# Design review: a minibinder against an Entotheonella VOC domain protein

The target is a VOC domain-containing protein from Entotheonella, possibly a single domain of it. Its site is a set of strands bearing aromatic and acidic side chains, bordered by loops and a short helix.

Target sequence: MTVTVHAYISVTDLERGIAFYGQALGLSLRRRLDDDWAELDGASVPIFLLVRDRDPQSAGWTVHLDFLTDDLEASERRAREAGAELVREFQARVWGRMANMMDPFGNPFDLIEMAPGGYDRIQYPKQSG

Starting binder, 63 residues in three helices: SPEEQMEDLAFYVARMAVISGLFSQADADEFLAIVRASEDVSTERAVELYRRFRAAVRARRAR

Predicted complex (target, then binder):
């Protein structure tokens, strides 16, 4: 069983974030939604930039990790036996299945069993003009 | 199916909003319910509904 990750990194400004990761690491814009987030190509794993909510009462994270698994049930059971908690029932989507978890230290993380093509299976609307 | 494409996109964008702190999980659940109730079935509609709901969430937090 191979575990890989997807990384979600909060930024304060999407254009500046894209420019920084382009200049610093050579990552390139794959696709984006408004000024809310961008998917970047070029790393060994997918990198997402998310504009952090400015509300100081927000529970948003500076960095969030997803861990990919070939067997969601086995991975979720293994995590629970190690002390994690499943937060809600498994979610099934076109890209795969996901278990929302909480580790014993209060950090959320997700286990994702990806379908072939992963997030590329999500249909974005065409941009007009 | 177009319904599945719409809901899959809506779920993805709602999840991003939760991670970034824009939506609570309750906000995301409410948004997804709005998407599921929509008679207009398209990914364009999902993004339109997201933008409207995002604006509503921001407005109620601006106290």
């Amino acid at each position: 069983m191979t575990v890989t990750v997807h990384a979600y990194i909060s930024v304060t400004d999407l254009e500046r974030g894209i420019a920084f990761y382009g200049q610093a690491l050579g990552l390139s814009l794959r696709r984006r939604l408004d000024d809310d987030w961008a998917e970047l190509d070029g790393a060994s794993v997918p990198i997402f930039l998310l504009v952090r909510d400015r509300d100081p009462q927000s529970a948003g994270w500076t960095v969030h990790l997803d861990f990919l698994t070939d067997d969601l049930e086995a991975s979720e059971r293994r995590a629970r036996e190690a002390g994690a908690e499943l937060v809600r029932e498994f979610q099934a989507r076109v890209w795969g299945r996901m278990a929302n978890m909480m580790d014993p230290f209060g950090n959320p993380f997700d286990l994702i069993e990806m379908a072939p093509g992963g997030y590329d299976r999500i249909q974005y609307p065409k941009q007009s003009g | 199916s177009p319904e599945e494409q719409m809901e899959d996109l809506a779920f993805y964008v709602a999840r991003m909003a939760v991670i970034s702190g824009l939506f609570s999980q309750a906000d995301a659940d409410e948004f997804l319910a709005i998407v599921r109730a929509s008679e207009d079935v398209s990914t364009e509609r999902a993004v339109e509904l997201y933008r409207r709901f995002r604006a509503a969430v921001r407005a109620r937090r601006a106290r």

Binder helix 1 lays Y12, M16 and I19 against the target's aromatic residues, while its R15 pairs with target D66 and D110. Helix 3 reaches target L33, D34, D36 and P125. All structures and effects here come from a structure prediction model, and binding has not been measured. Each design is compared with the baseline, the best design so far.

## Q25P

The prediction is essentially unchanged, and the starting design remains the baseline. Binder Q25, in helix 2, hydrogen-bonds to target R88. Proline cannot make that bond and tends to strain helices, but the model cannot place this variant reliably, so its contacts are unknown.

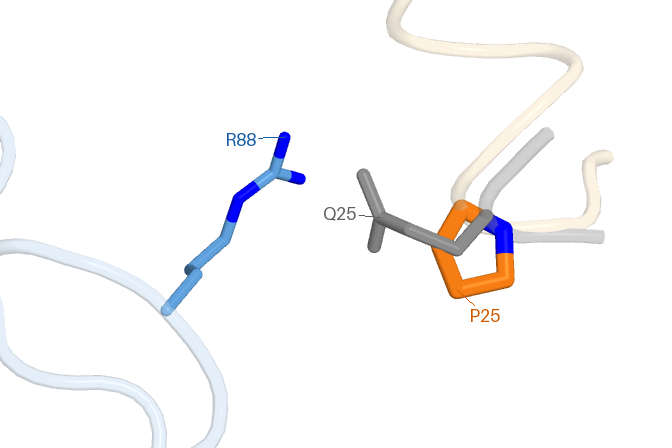
Q25P beside target R88, with the old side chain gray, the new one orange and the target blue. Each close-up shows one of several predicted models, with close polar atoms joined by dashes; the text follows the consensus of the predictions, so the two can differ.

## L9V+R15M+Y50D

This design comes out behind in the prediction. In the baseline, binder L9 meets target I122 and Y124, R15 pairs with target D66 and D110, and Y50 contacts target L33 and D36. The new placement is uncertain. Losing the arginine's charge or putting an acid near target D36 could each contribute.

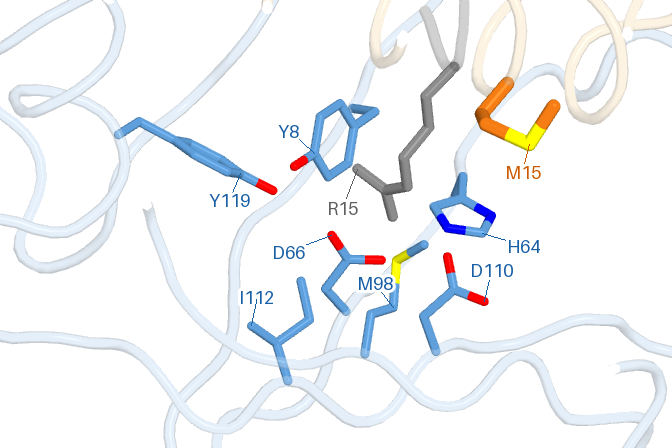
R15M overlaid on the baseline pose, near target Y8, D66, D110 and Y119.

## I19T+G21W

The pair gives a poorer predicted binder, with no dependable placement. Binder I19 rests against target Y8, L50 and H64, and the backbone of loop residue G21 bonds to target S58. Threonine offers less nonpolar surface and tryptophan may crowd the turn; either could be responsible.

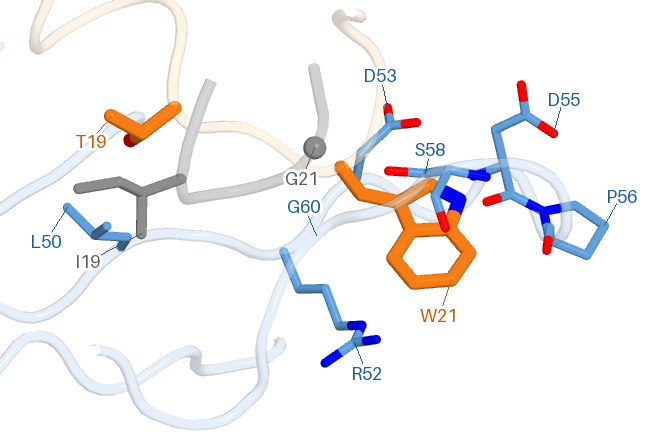
G21W and I19T overlaid on the baseline pose, near target L50, D53 and S58.

## Q25N

The modelled interface holds level. The shorter amide loses target R88, and binder F11 and Y12 also shed contacts, including the bond to target E39. Together with Q25P, this suggests that the original glutamine contributes little.

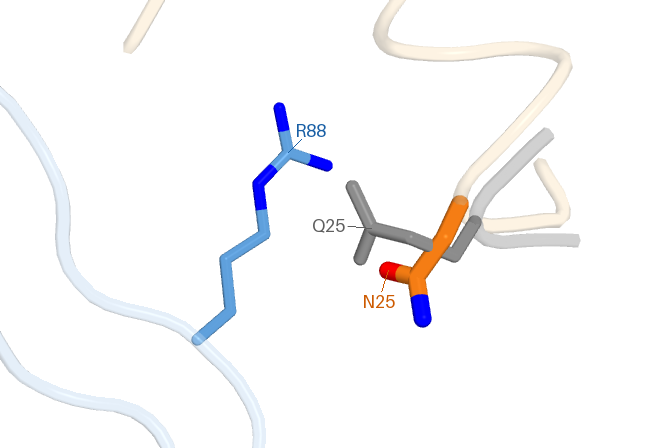
Q25N beside target R88.

## Y12D+G21S+R58K

By the model, this variant is less likely to bind. Binder Y12 lies among target W37, W95, Y119, I122 and Y124 and bonds to E39, an unpromising setting for aspartate. However, the pose is unresolved, and the mutations at binder G21 and at R58, which only grazes target D36, may share the blame.

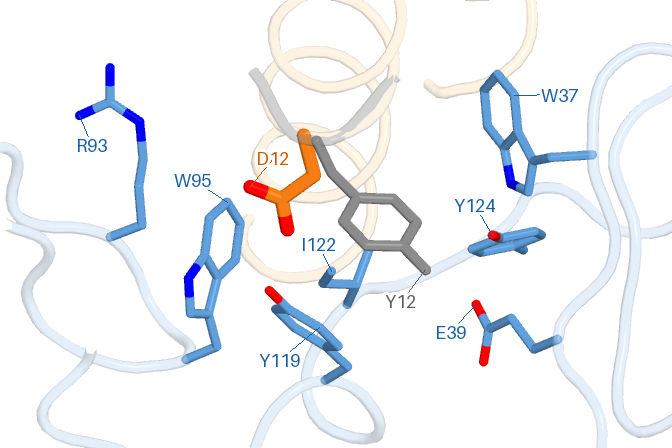
Y12D overlaid on the baseline pose, among target W37, E39, W95 and Y124.

## Y12V+R61K

The design ties with the baseline in the prediction. Valine lacks the ring and hydroxyl of binder Y12, while lysine keeps the charge that binder R61 presents to target D53. Without a reliable pose, the contacts cannot explain why losing the ring is tolerated.

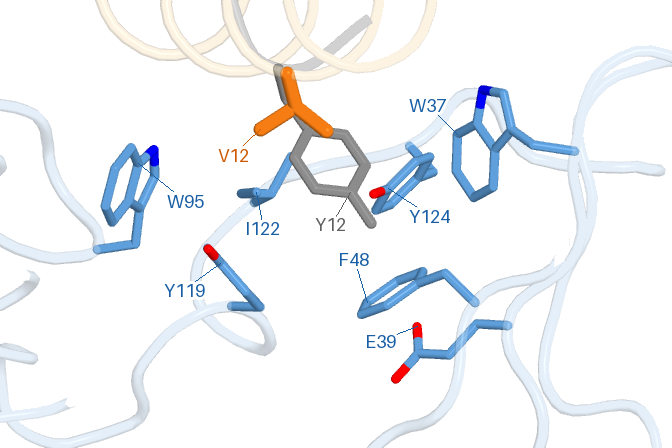
Y12V with target W37, E39, Y119 and Y124.

## D8S+F11T+Y12L

Predicted binding stays about the same. Binder position 8 loses target V94, position 11 loses target Q91, R93, W95 and M98, and L12 only brushes target W37. These losses do not explain a level result.

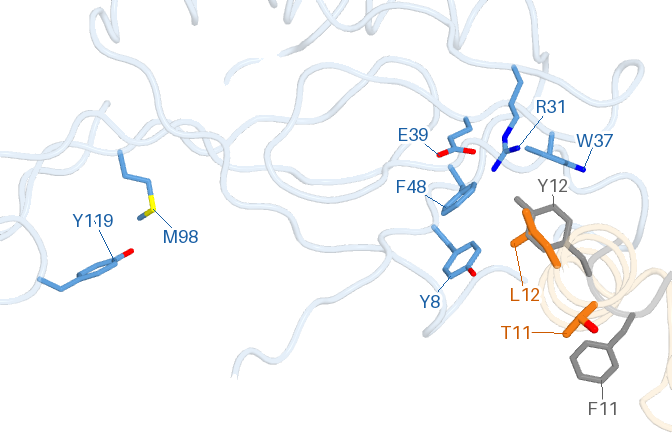
Y12L and F11T with target W37, F48, M98 and Y119.

## R54M

This variant is predicted to bind more weakly, so the starting design is still the baseline. Binder R54, in helix 3, forms salt bridges with target D34 and D36. Methionine is long but neutral, so the lost charge is the likely cause, although the model settles on no clear placement.

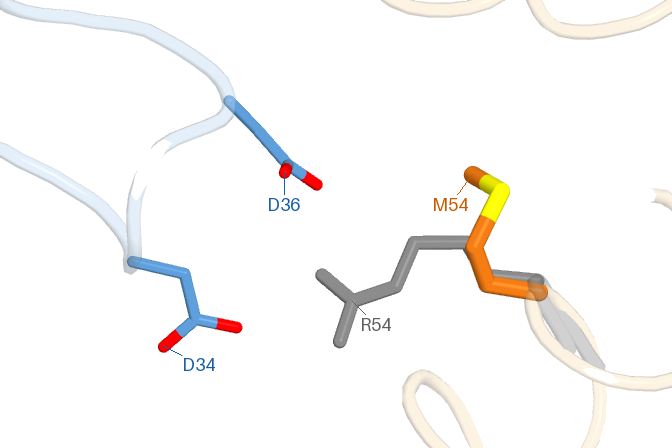
R54M overlaid on the baseline pose, beside target D34 and D36.

## D8Y+I19L+Q25W

The modelled interface improves, and all three mutations enter the baseline. Binder Y8 reaches beyond target V94 to W95, A115, R121 and I122, hydrogen-bonding to R121. Binder L19 keeps its place against target Y8, L50 and H64 and adds a backbone bond to R52. Binder W25 spreads over target R88, F90 and M98, while binder F11 loses several contacts. The new rings plausibly bury more surface, though this design isolates no single mutation.

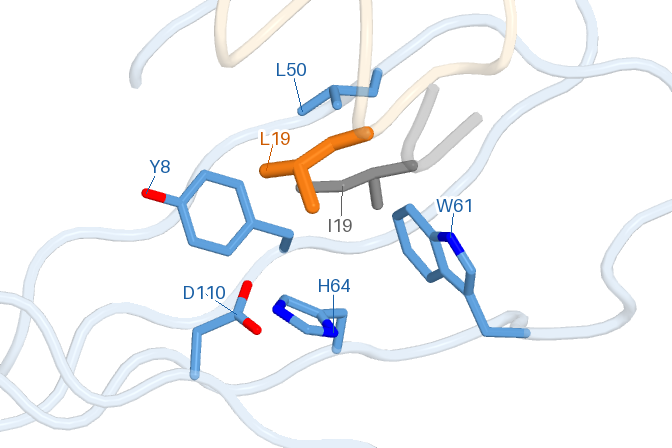
I19L among target Y8, L50, W61 and H64.

## V13I

The result is a better predicted binder, and I13 is kept. This helix 1 position touches target L33 and W37 both before and after, so the extra methyl group probably fills the same nonpolar patch more fully. Elsewhere, binder F11 gains contact with target A92, and binder Y50 with target D36.

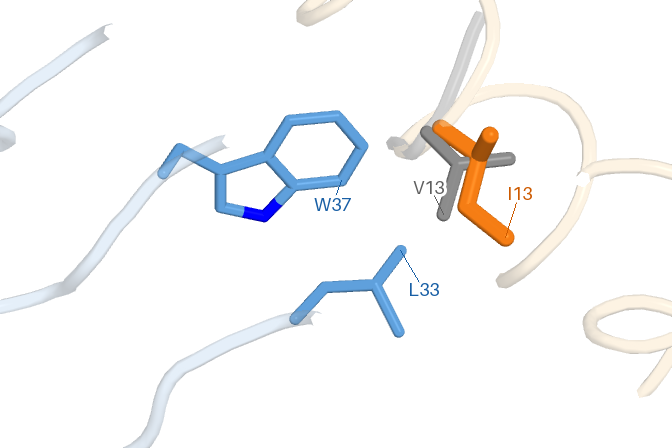
V13I against target L33 and W37.

## L19I

Restoring isoleucine puts the design behind in the prediction, so L19 stays. Both isomers meet target Y8, L50, W61 and H64, and local contacts do not explain the difference. The contacts just gained by binder F11 and Y50 disappear, and binder R36 approaches the like-charged target R93. Branching nearer the backbone may shift how the binder sits.

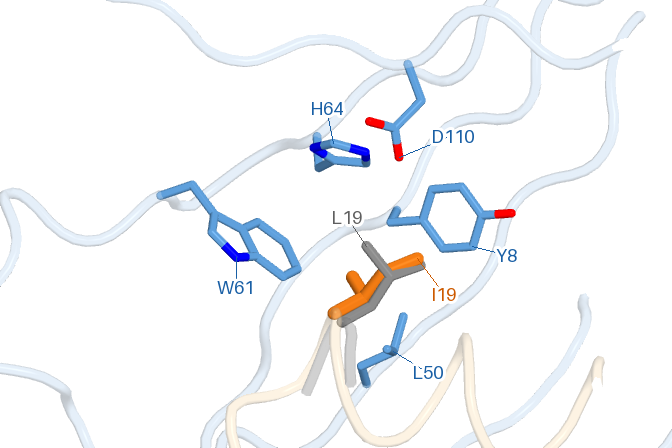
L19I among target Y8, L50, W61 and H64.

## F11A+V41P

This pair comes out ahead in the prediction, and both mutations are carried forward. Binder F11 lies against target F90, A92 and W95, whereas A11 makes only a backbone hydrogen bond to W95. Binder Y8 now reaches target G118, W25 reaches target Q91, and D29 pairs with target R93. Removing the ring may let its neighbors settle closer. Binder loop position 41 has no lasting target contact in either form, but proline could help by stiffening the loop.

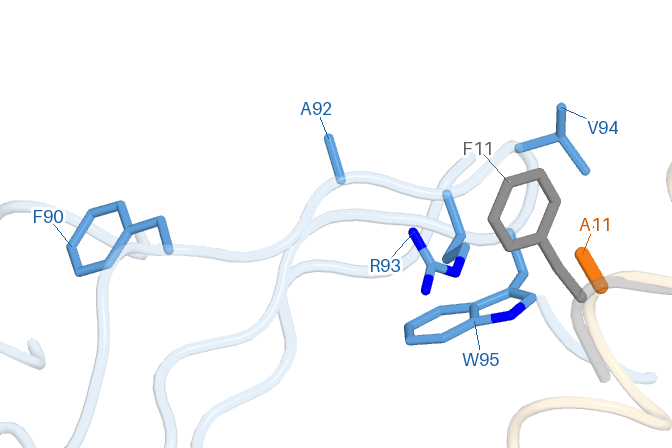
F11A near target F90, A92, R93 and W95.

## L22I+E44D

The model finds little to choose between this design and the baseline, which stands. Binder loop residue 22 gains contact with target D36 and W37, while binder S20 loses target L50, changes that may offset each other. The shorter acid at binder position 44 still touches target P125.

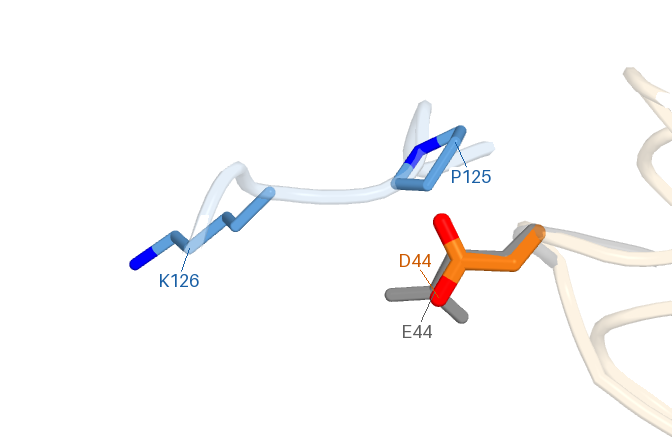
E44D beside target P125 and K126.

## Y8F+T43L

The modelled interface deteriorates. Binder F8 keeps the ring contacts but lacks the hydroxyl that bonds to the backbone of target G118. Binder L43, in helix 3, extends from target P125 to Q123 and Y124. The missing hydrogen bond is a plausible cause, as is the added bulk at 43.

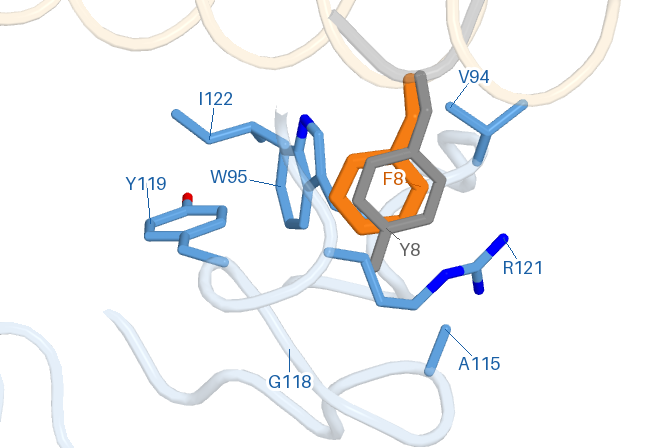
Y8F among target V94, W95, G118, R121 and I122.

## Y12M+T43Y

This design is predicted to bind far more weakly. Binder M12 retains target Y119, I122 and Y124 but trades F48 for W37, and binder position 43 moves from target P125 to Y124. Binder Y8 also loses its bond to target G118. Valine and leucine are tolerated at 12 in designs made from the starting sequence, so the ring may matter more in this baseline, or the large Y43 may displace the binder.

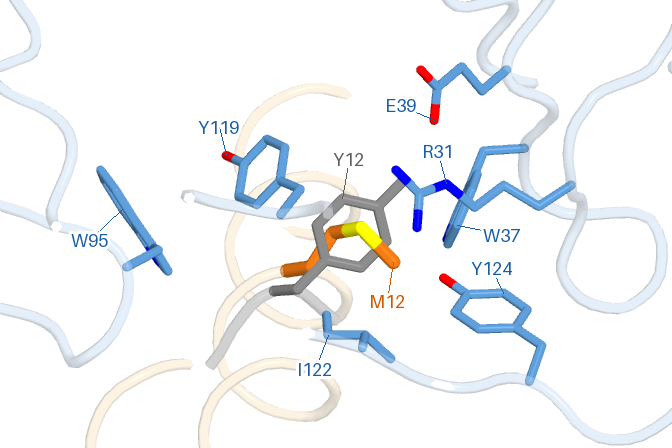
Y12M among target W37, Y119, I122 and Y124.

## L22I+D27E+E44D

Predicted binding is about level, and nothing is kept. The contacts repeat those of L22I+E44D, with binder I22 on target D36 and W37 and binder D44 on target P125. Neither acid at binder position 27 engages the target consistently, which probably explains why that addition matters little.

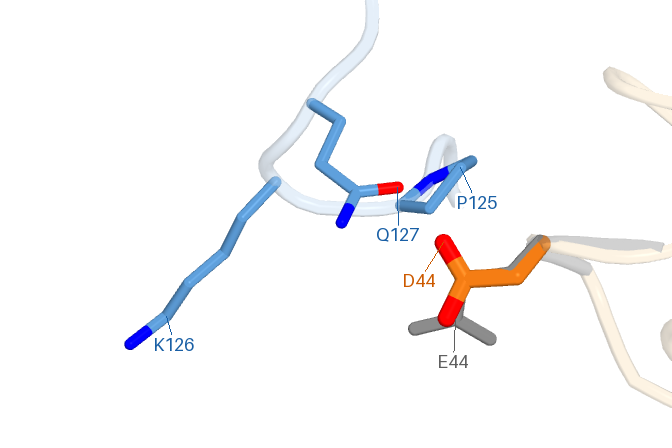
E44D near target P125, K126 and Q127.

## V18T+D40E

The modelled interface is neither better nor worse. Binder positions 18, in helix 1, and 40, in a loop, have no persistent target contact before or after. Binder W25 shifts from target Q91 and M98 toward V87 at no evident cost.

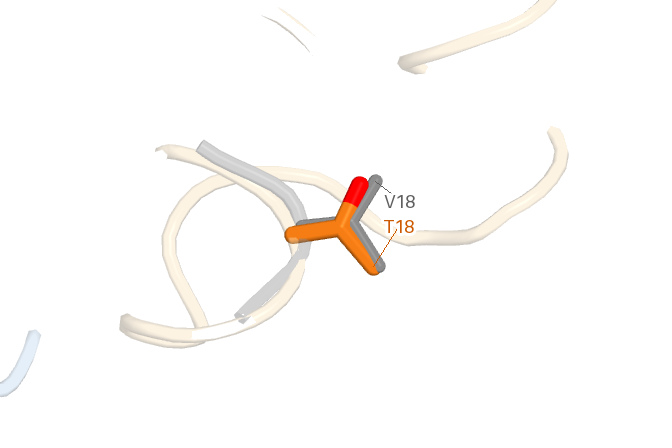
V18T, with no target residue near enough to draw.

## E7M+I13F+E44I

By the model, this variant is much less likely to bind. Binder position 7 loosens its contact with target V94, while F13 still meets target L33 and W37, and I44 still meets target P125. Binder Y8 loses target G118 and I122 and bonds to R121 instead. Phenylalanine may be too large for position 13 and push helix 1 aside, though the removal of two acids could also contribute.

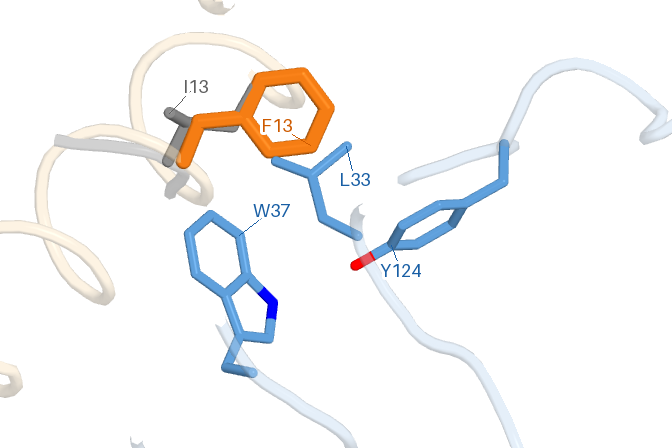
I13F against target L33, W37 and Y124.

## D8Y+F11A+V13I+I19L+Q25W+V41P

The best design overall is the baseline reached with F11A+V41P. It comes out far ahead of the start in the prediction, and its interface is modelled with confidence.

Final sequence: SPEEQMEYLAAYIARMAVLSGLFSWADADEFLAIVRASEDPSTERAVELYRRFRAAVRARRAR

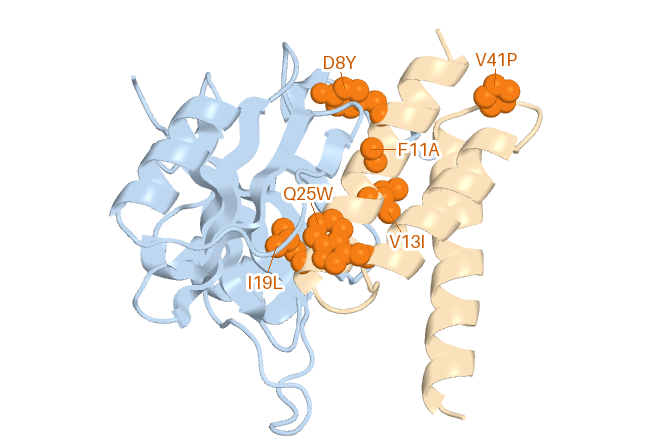
The final complex, with the target pale blue, the binder pale orange and the mutated side chains as orange spheres.

## What this target wants from a binder

The predictions favor a largely nonpolar helix 1. The clearest evidence, from single mutations, supports isoleucine over valine at binder position 13, against target L33 and W37, and leucine over isoleucine at 19, against target Y8, W61 and H64. Binder Y12 and M16 cover target F48 and Y119. Binder Y8, bonded to target G118, a small residue at 11, and W25 over target R88 and M98 are favored too, but only as parts of combined changes.

Around this core, the favored design matches charges: binder R15 with target D66 and D110, binder R51 and R54 with the acidic patch at target D34 and D36, and binder D29 with target R93.

The predictions argue against removing the charge at binder position 54. Less certainly, since they occur alongside other mutations, the binder features to avoid are a neutral residue at 15, acids at 12 or 50, methionine at 12, threonine at 19, loss of the hydroxyl at 8, and bulky side chains at 13, 21 or 43.